# A nanobody at the helix and strand surface of a GNAT acetyltransferase

The problem at this site on a GNAT family N-acetyltransferase is one of mixed chemistry. A helical patch of proline, alanine and branched aliphatic residues lies beside strands that offer both nonpolar side chains and backbone hydrogen bonds, with carboxylates scattered over both. A binder has to cover the greasy parts without stranding polar groups away from water.

The target sequence: MNEHWQTSDWDLMDGETLLGRLTGYDVDQPRFLLRFAPTPAWEPIRPLFDAFAALRGPDPEGTAMMRVLRPIRDLGLTLVPAGGGTPLTEYILTIDGDEARLRY

The starting binder, a 120-residue nanobody: QVQLVESGGGVVQPGRSLRLSCAASGFTISTYLTGWYRQAPGKQRELVASIGGHGGLTNYADSVKGRFTISRDNSKNTMYLQMNSLKPEDTAVYYCATHRITPSSSYEYWGQGTQVTVSS

Folding the sequences together gives this model.
Amino acid sequence: MNEHWQTSDWDLMDGETLLGRLTGYDVDQPRFLLRFAPTPAWEPIRPLFDAFAALRGPDPEGTAMMRVLRPIRDLGLTLVPAGGGTPLTEYILTIDGDEARLRY
Amino acid sequence: QVQLVESGGGVVQPGRSLRLSCAASGFTISTYLTGWYRQAPGKQRELVASIGGHGGLTNYADSVKGRFTISRDNSKNTMYLQMNSLKPEDTAVYYCATHRITPSSSYEYWGQGTQVTVSS
């Protein structure tokens, strides 16, 4: 991993299956900004992330957020660093088309 | 080795139903993205429905949503396509396929196809 450059590339994984690649291009604290390049395995999962990306409005008890995040969390997806290293299993990732935001 | 065998095709009238089966061998059907594709004469092969490995989430082409249902029976290592309310536009050879996609490799495995004809 090239720590000097402030951006990182990740493989979004469902077990051994690659769902897509995330290529970091900027930072908008507290989030990393990334491009998302999906594989065909992404298509069944896309609607769950679309629902999360579309979430709007006040949610003081977190009920709407948990309703859309729970199915995603239950998938147990991992982010594997492209250059090697410890996979992330706790993170907040939004994907909307080819745009992604990552906080961990 | 990996083999996929389709069955259940036939000739039916519009509005009727068919159930296609895809028997898999050489891999566990629930491991990889697996789906149904179709190709009408002179047209490109198109995705009809897919079912993901983990979680079993499904995806459908817009033209079949609400009419077709993909499912699998892991105990029989078999995937199904229930096709209801069939239309002449559904006439095609139907293929099952599996995609073994990893960070280092991408392989596709295809069945031989089964003909579905919807005509009055």

All structures and binding changes here are computed predictions, not measurements. Numbering is sequential along each chain and follows no antibody scheme. Each variant is made from the current lead, the best design so far, and compared with it.

## The starting footprint of the loops

The first variant is Ile101→Phe in CDR3, which, per the model, probably impairs recognition of the target severely. Ile101 makes a main-chain hydrogen bond with the backbone of target Leu18 and rests against target Thr39 and Pro40. With phenylalanine, the binder cannot be placed reliably. A rigid ring may be too bulky where the backbones come so close.

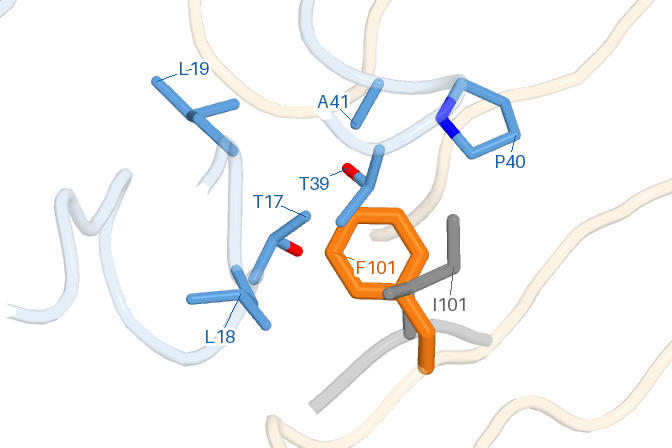
Ile101→Phe laid onto the earlier pose, with the old side chain gray, the new one orange and target residues, including Leu18, Thr39 and Pro40, blue. In every panel, a dashed line is a polar contact in that particular model; the text counts only contacts that most of the models share.

In the prediction, His54→Tyr in CDR2 renders the binder less sticky toward the target. The histidine lies against target Asp14 and Leu75, hydrogen bonding through its own backbone to Asp14 and also bonding to the backbone of Leu75. The variant has no trustworthy pose, but tyrosine's longer ring and distant hydroxyl plausibly suit this spot less well.

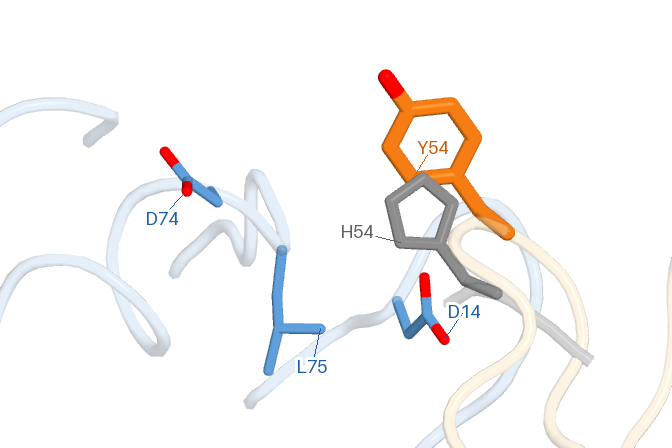
His54→Tyr beside target Asp14, Asp74 and Leu75.

With Leu57→Trp, also in CDR2, the model suggests the binder may well bind far less avidly. Leucine sits against target Pro44, Ile45 and Leu75, an aliphatic side chain on an aliphatic surface. Tryptophan is hydrophobic too, yet no convincing complex emerges, so I suspect size or shape.

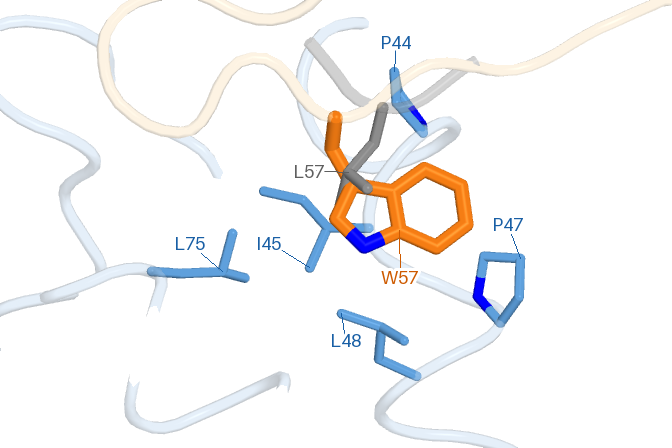
Leu57→Trp among target Pro44, Ile45, Pro47, Leu48 and Leu75.

With Thr31→Tyr in CDR1, the binder is expected to bind less tightly. Threonine only grazes target Thr17, and tyrosine leaves the binder's placement uncertain. So faint a contact does not explain the loss, and the starting design remains the current lead.

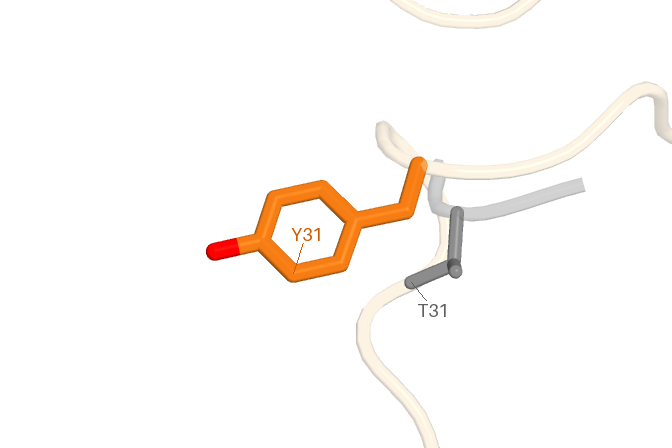
Thr31→Tyr, with no target residue near enough to be drawn.

## CDR3 at the strands and CDR2 at the helical patch

If Pro103→Arg is made in CDR3, the binder is predicted to bind better. Proline touches only target Met13. Arginine keeps that contact, reaches target Val80 and forms a salt bridge with target Asp11. It also hydrogen bonds to the backbone of target Pro81, while its own backbone bonds to target Arg21. This is chemistry arginine suits well, with a nonpolar stem to lie along hydrophobic residues and a guanidinium tip for oxygen acceptors. The variant becomes the current lead.

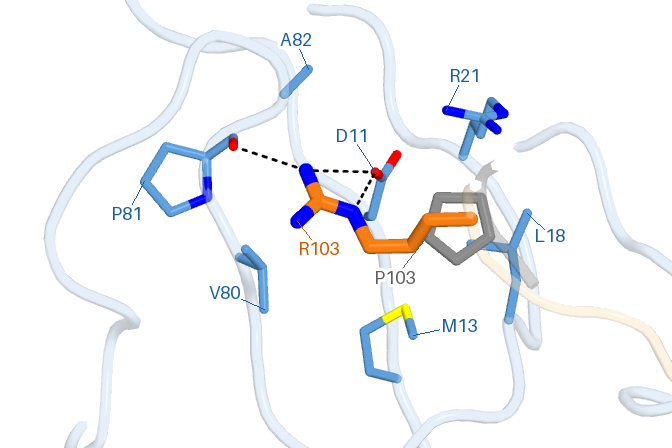
Pro103→Arg with target Asp11, Met13, Arg21, Val80 and Pro81.

Per the model, Leu57→Arg probably impairs recognition. In the current lead, Leu57 contacts target Pro44, Ile45, Leu48 and Leu75, and arginine retains only Leu48. A flexible, charged side chain seems a poor way to cover this nonpolar patch.

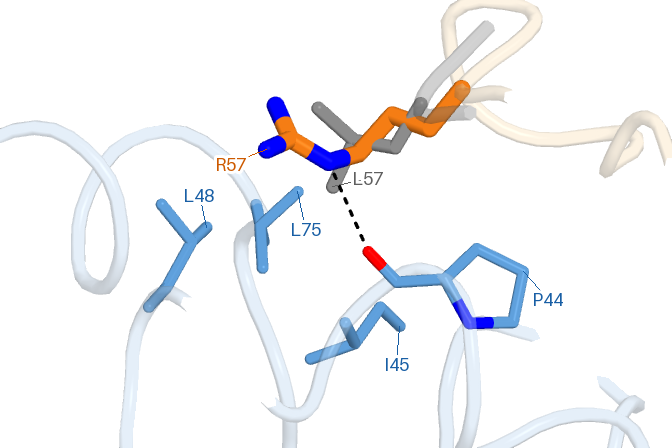
Leu57→Arg near target Pro44, Ile45, Leu48 and Leu75.

Arg103→Lys renders the modelled binder far less sticky. Lysine preserves the positive charge, but the complex is now too uncertain to say whether the salt bridge to target Asp11 survives. I infer that charge alone is insufficient, since a compact ammonium group cannot span separate acceptors as a broad, flat guanidinium can.

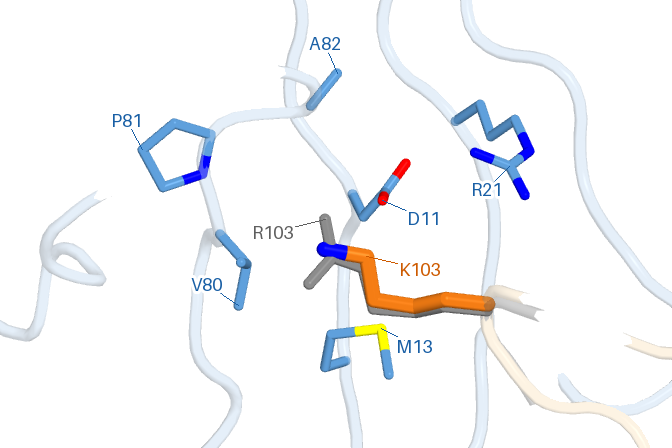
Arg103→Lys with target Asp11, Met13, Arg21, Val80 and Pro81.

With Leu57→Asp, the prediction is that the binder may well bind much less avidly. No dependable pose is found. A short carboxylate replacing leucine against target Pro44, Ile45, Leu48 and Leu75 would presumably give up both hydrophobic contact and its own hydration, with no countercharge among them.

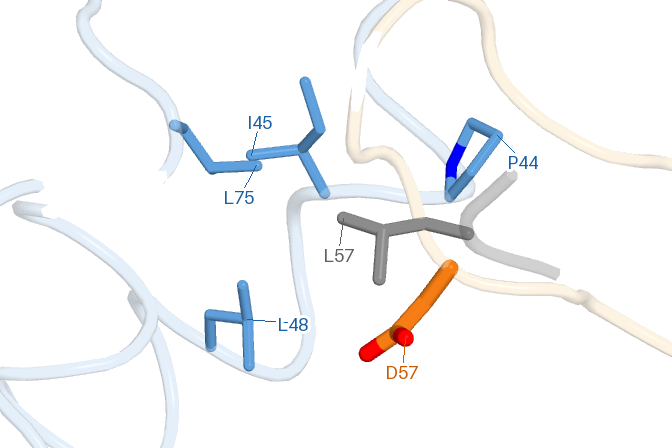
Leu57→Asp near target Pro44, Ile45, Leu48 and Leu75.

With Gly52→Trp in CDR2, binding is expected to be far weaker. Glycine just brushes target Pro44, and the tryptophan variant cannot be docked with confidence. There may be no room for an indole, or the loop may need glycine's backbone freedom; this variant cannot distinguish the two.

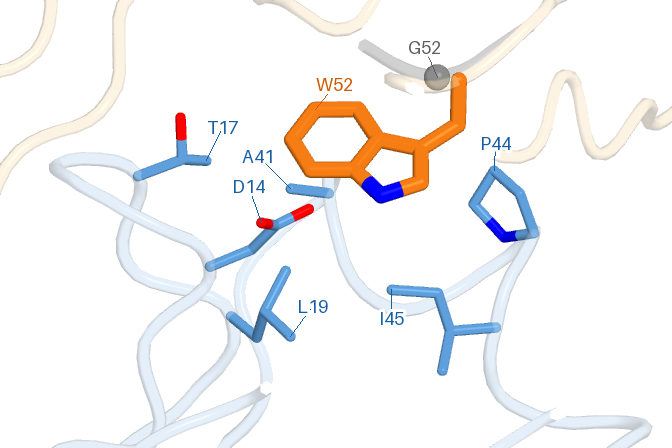
Gly52→Trp with target Asp14, Thr17, Leu19, Ala41, Pro44 and Ile45.

## CDR1 and CDR2 around target Pro44 and Leu75

If Leu33→Glu is made in CDR1, the binder is predicted to bind far better. Glutamate touches the same target residues as leucine, Pro40, Ala41 and Pro44, and gains no salt bridge. The differences lie elsewhere: binder Leu47, in the framework, now meets target Glu43, binder Ser50 meets target Pro44, and binder His54 gains packing against target Leu75 as binder Leu57 loses it. That suggests a small reseating of the nanobody, though the local contacts do not say why. Glu33 joins Arg103 in the current lead.

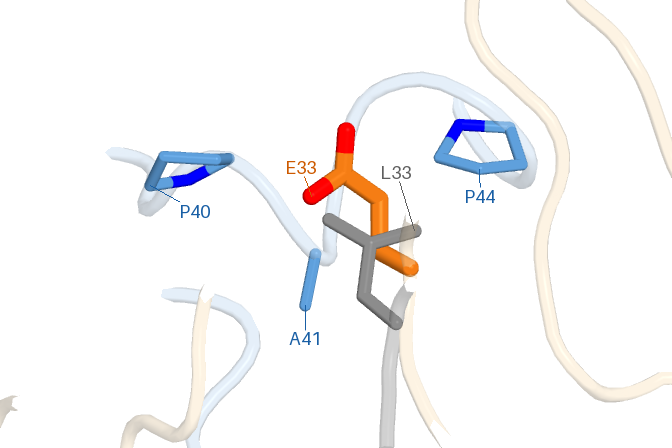
Leu33→Glu against target Pro40, Ala41 and Pro44.

Per the model, Leu57→Val probably impairs recognition greatly. Both side chains touch target Pro44, but with valine, binder Asn59 loses a hydrogen bond to target Glu43. The shorter, β-branched residue may alter how this stretch of CDR2 sits on the helix, so that the cost appears at a neighbor.

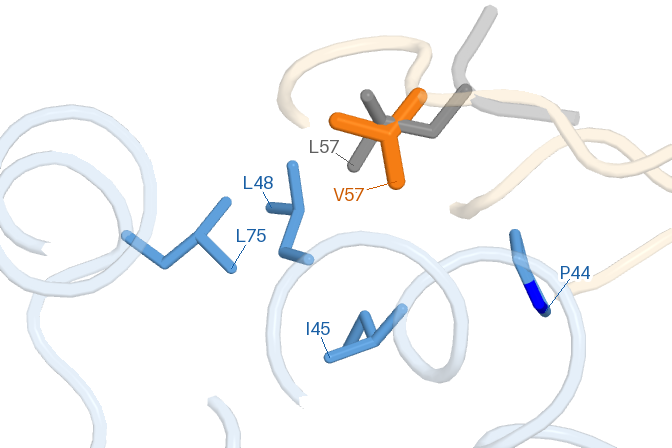
Leu57→Val near target Pro44, Ile45, Leu48 and Leu75.

In the calculation, Glu33→Asp renders the binder much less sticky. Glutamate lies along target Pro40, Ala41 and Pro44, whereas aspartate yields no reliable arrangement. Removing a methylene keeps the charge but may hold it too near that nonpolar surface, with less freedom to reach water.

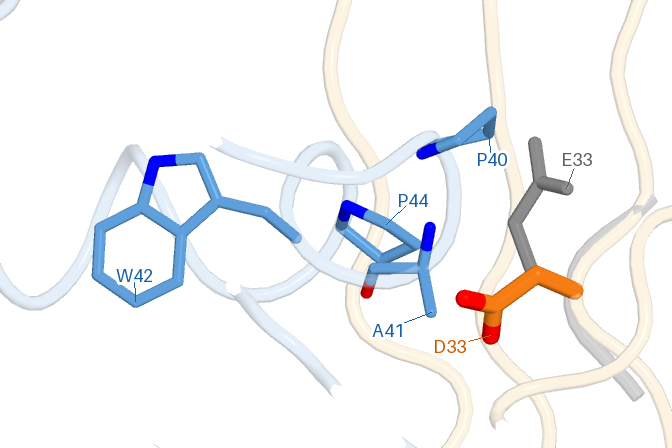
Glu33→Asp laid onto the earlier pose, with target Pro40, Ala41, Trp42 and Pro44.

With His54→Tyr, now on the background of Glu33 + Arg103, the modelled binder may well bind far less avidly. Histidine here hydrogen bonds to target Asp14 and nestles against it and target Leu75. Tyrosine again leaves the pose unresolved, which suggests that the mismatch belongs to this position in either background.

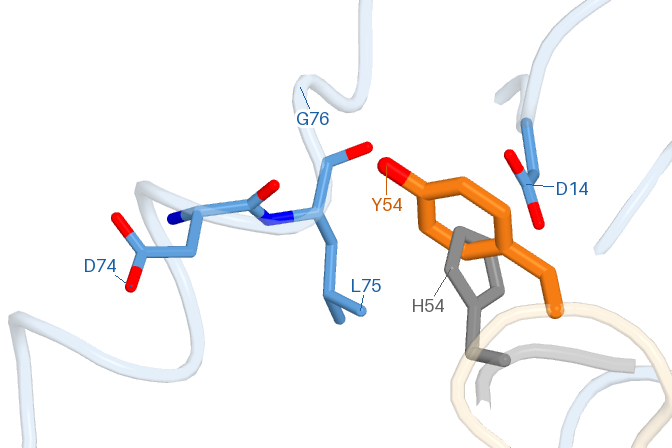
His54→Tyr laid onto the earlier pose, with target Asp14, Asp74, Leu75 and Gly76.

With Glu33→Ile, the binder is expected to bind more tightly. Isoleucine gives up target Pro40 but keeps Ala41 and Pro44, and binder Leu57 regains target Leu75. Taking a charge off a nonpolar surface may help, although hydrophobicity cannot be the whole story, because leucine fares much worse here than glutamate. The current lead now carries Ile33 + Arg103.

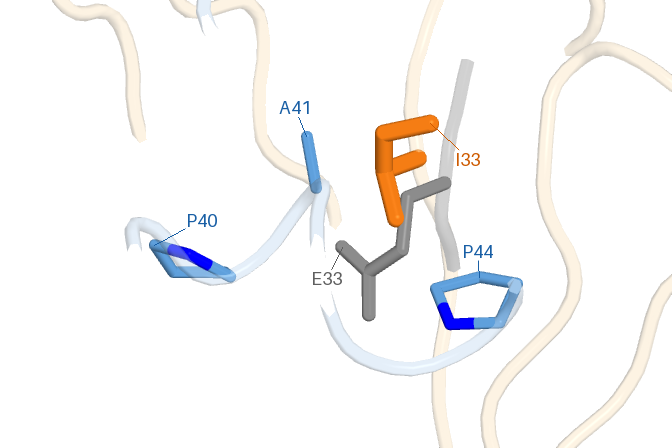
Glu33→Ile against target Pro40, Ala41 and Pro44.

If His54→Arg is made, the binder is predicted to bind about equally well. The hydrogen bond to target Asp14 becomes a salt bridge, and arginine stays against target Leu75 while bonding to its backbone. The cost of desolvating and ordering a long, charged side chain may cancel those gains. The current lead keeps histidine.

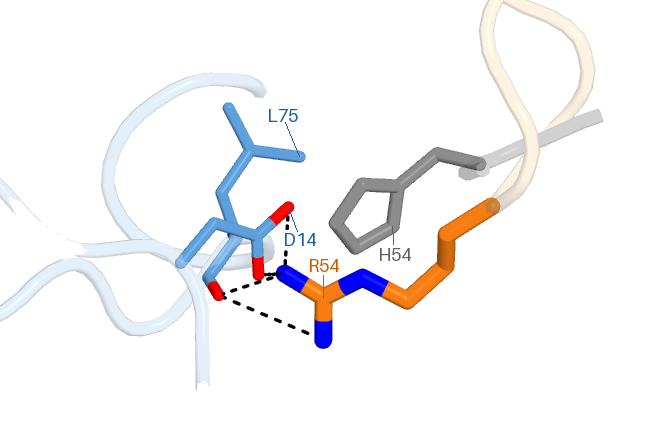
His54→Arg beside target Asp14 and Leu75.

Per the model, Ser50→Asn in CDR2 probably impairs recognition sharply. Serine and asparagine both lie against target Pro44, so the contacts do not account for the drop. The larger amide might crowd the helix or be buried without a partner.

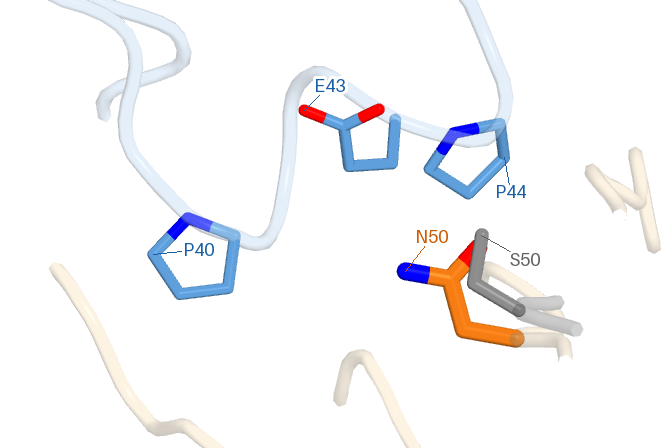
Ser50→Asn near target Pro40, Glu43 and Pro44.

## From the strands to the start of the helix

Arg103→Met renders the binder far less sticky in the prediction. Methionine keeps the contacts with target Met13 and Val80 and the main-chain hydrogen bond to target Arg21. It loses the salt bridge to target Asp11 and the bond to the backbone of target Pro81, while binder Leu57 slips off target Leu75. Since methionine roughly mimics arginine's stem, the comparison points to the guanidinium as a major contributor.

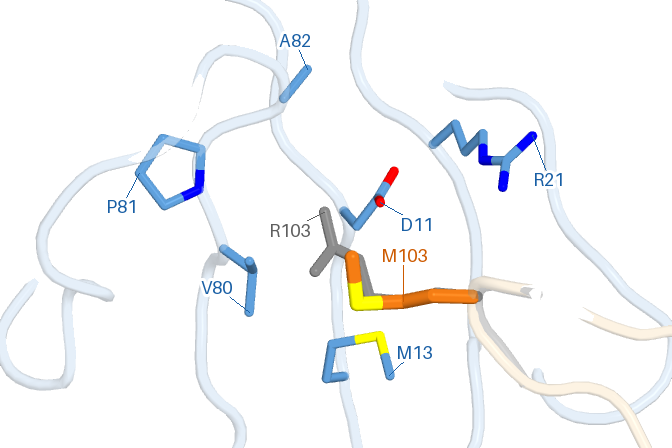
Arg103→Met with target Asp11, Met13, Arg21, Val80 and Pro81.

With Ile101→Lys, the model indicates that the binder may well bind much less avidly. Isoleucine fits against target Leu18, Thr39 and Pro40 and pairs its backbone with that of Leu18. Lysine gives no credible pose. Taken with the phenylalanine variant, this suggests a place for a compact, uncharged side chain.

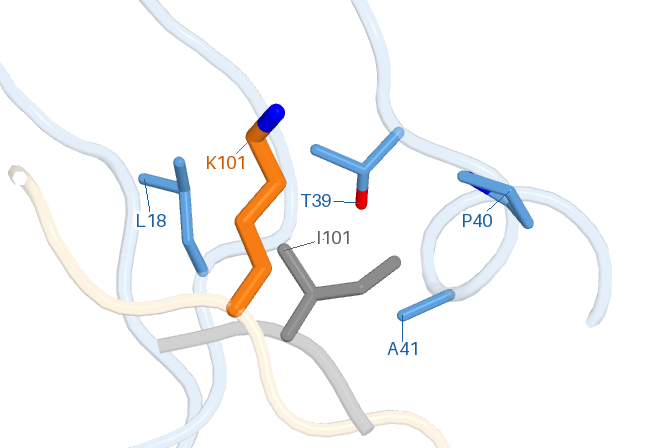
Ile101→Lys among target Leu18, Thr39, Pro40 and Ala41.

With Ile33→Asn, the binder is expected to bind about as tightly. Asparagine keeps target Ala41 and loses target Pro44 at no evident cost. It is nearly the shape of aspartate, so its tolerance hints that aspartate's trouble is charge on a short side chain. The current lead retains isoleucine.

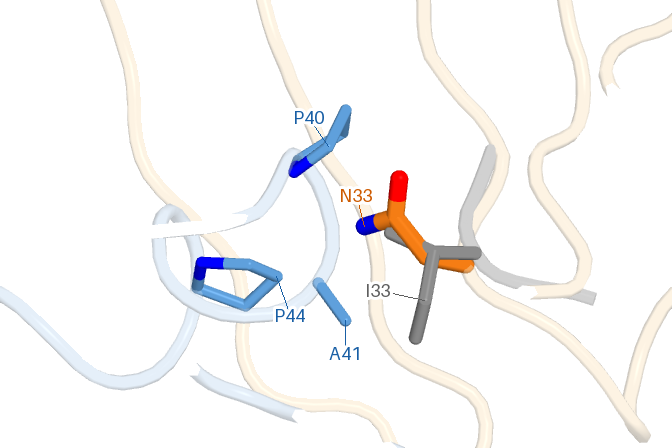
Ile33→Asn near target Pro40, Ala41 and Pro44.

## The whole interface

The best design of the series carries Leu33→Ile + Pro103→Arg. It is predicted to bind far better than the start, and its interface is modelled with confidence.

Its sequence: QVQLVESGGGVVQPGRSLRLSCAASGFTISTYITGWYRQAPGKQRELVASIGGHGGLTNYADSVKGRFTISRDNSKNTMYLQMNSLKPEDTAVYYCATHRITRSSSYEYWGQGTQVTVSS

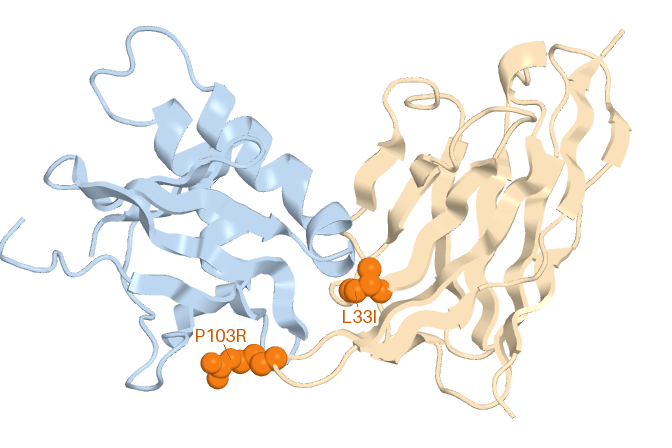
The whole final complex, with the target pale blue, the binder pale orange and the side chains from Leu33→Ile + Pro103→Arg as orange spheres.

On the strand side, the predictions favor arginine at binder position 103, lying across target Met13 and Val80 and engaging target Asp11 and the Pro81 backbone. Neither lysine's charge nor methionine's packing replaces it. At binder position 101, they favor isoleucine over an aromatic ring or a lysine, with the main chain paired to target Leu18.

Over the helical patch, they favor leucine at binder position 57, where larger, shorter and charged replacements all lose ground. Binder position 54 takes histidine or arginine, nitrogen-bearing donors that can engage target Asp14 while resting on target Leu75, but tyrosine is disfavored. Binder position 33 follows no simple polarity rule: isoleucine and asparagine do best, glutamate comes next, and leucine and aspartate trail well behind. Binder Leu47 and Asn59 against target Glu43, and binder His99 against target Pro40, fill out the interface, though no variant tests them.

Elsewhere, the predictions favor keeping binder Ser50, Gly52 and Thr31 small, since the larger residue tried at each weakens predicted binding. On this surface, a light contact should not be read as room for more bulk.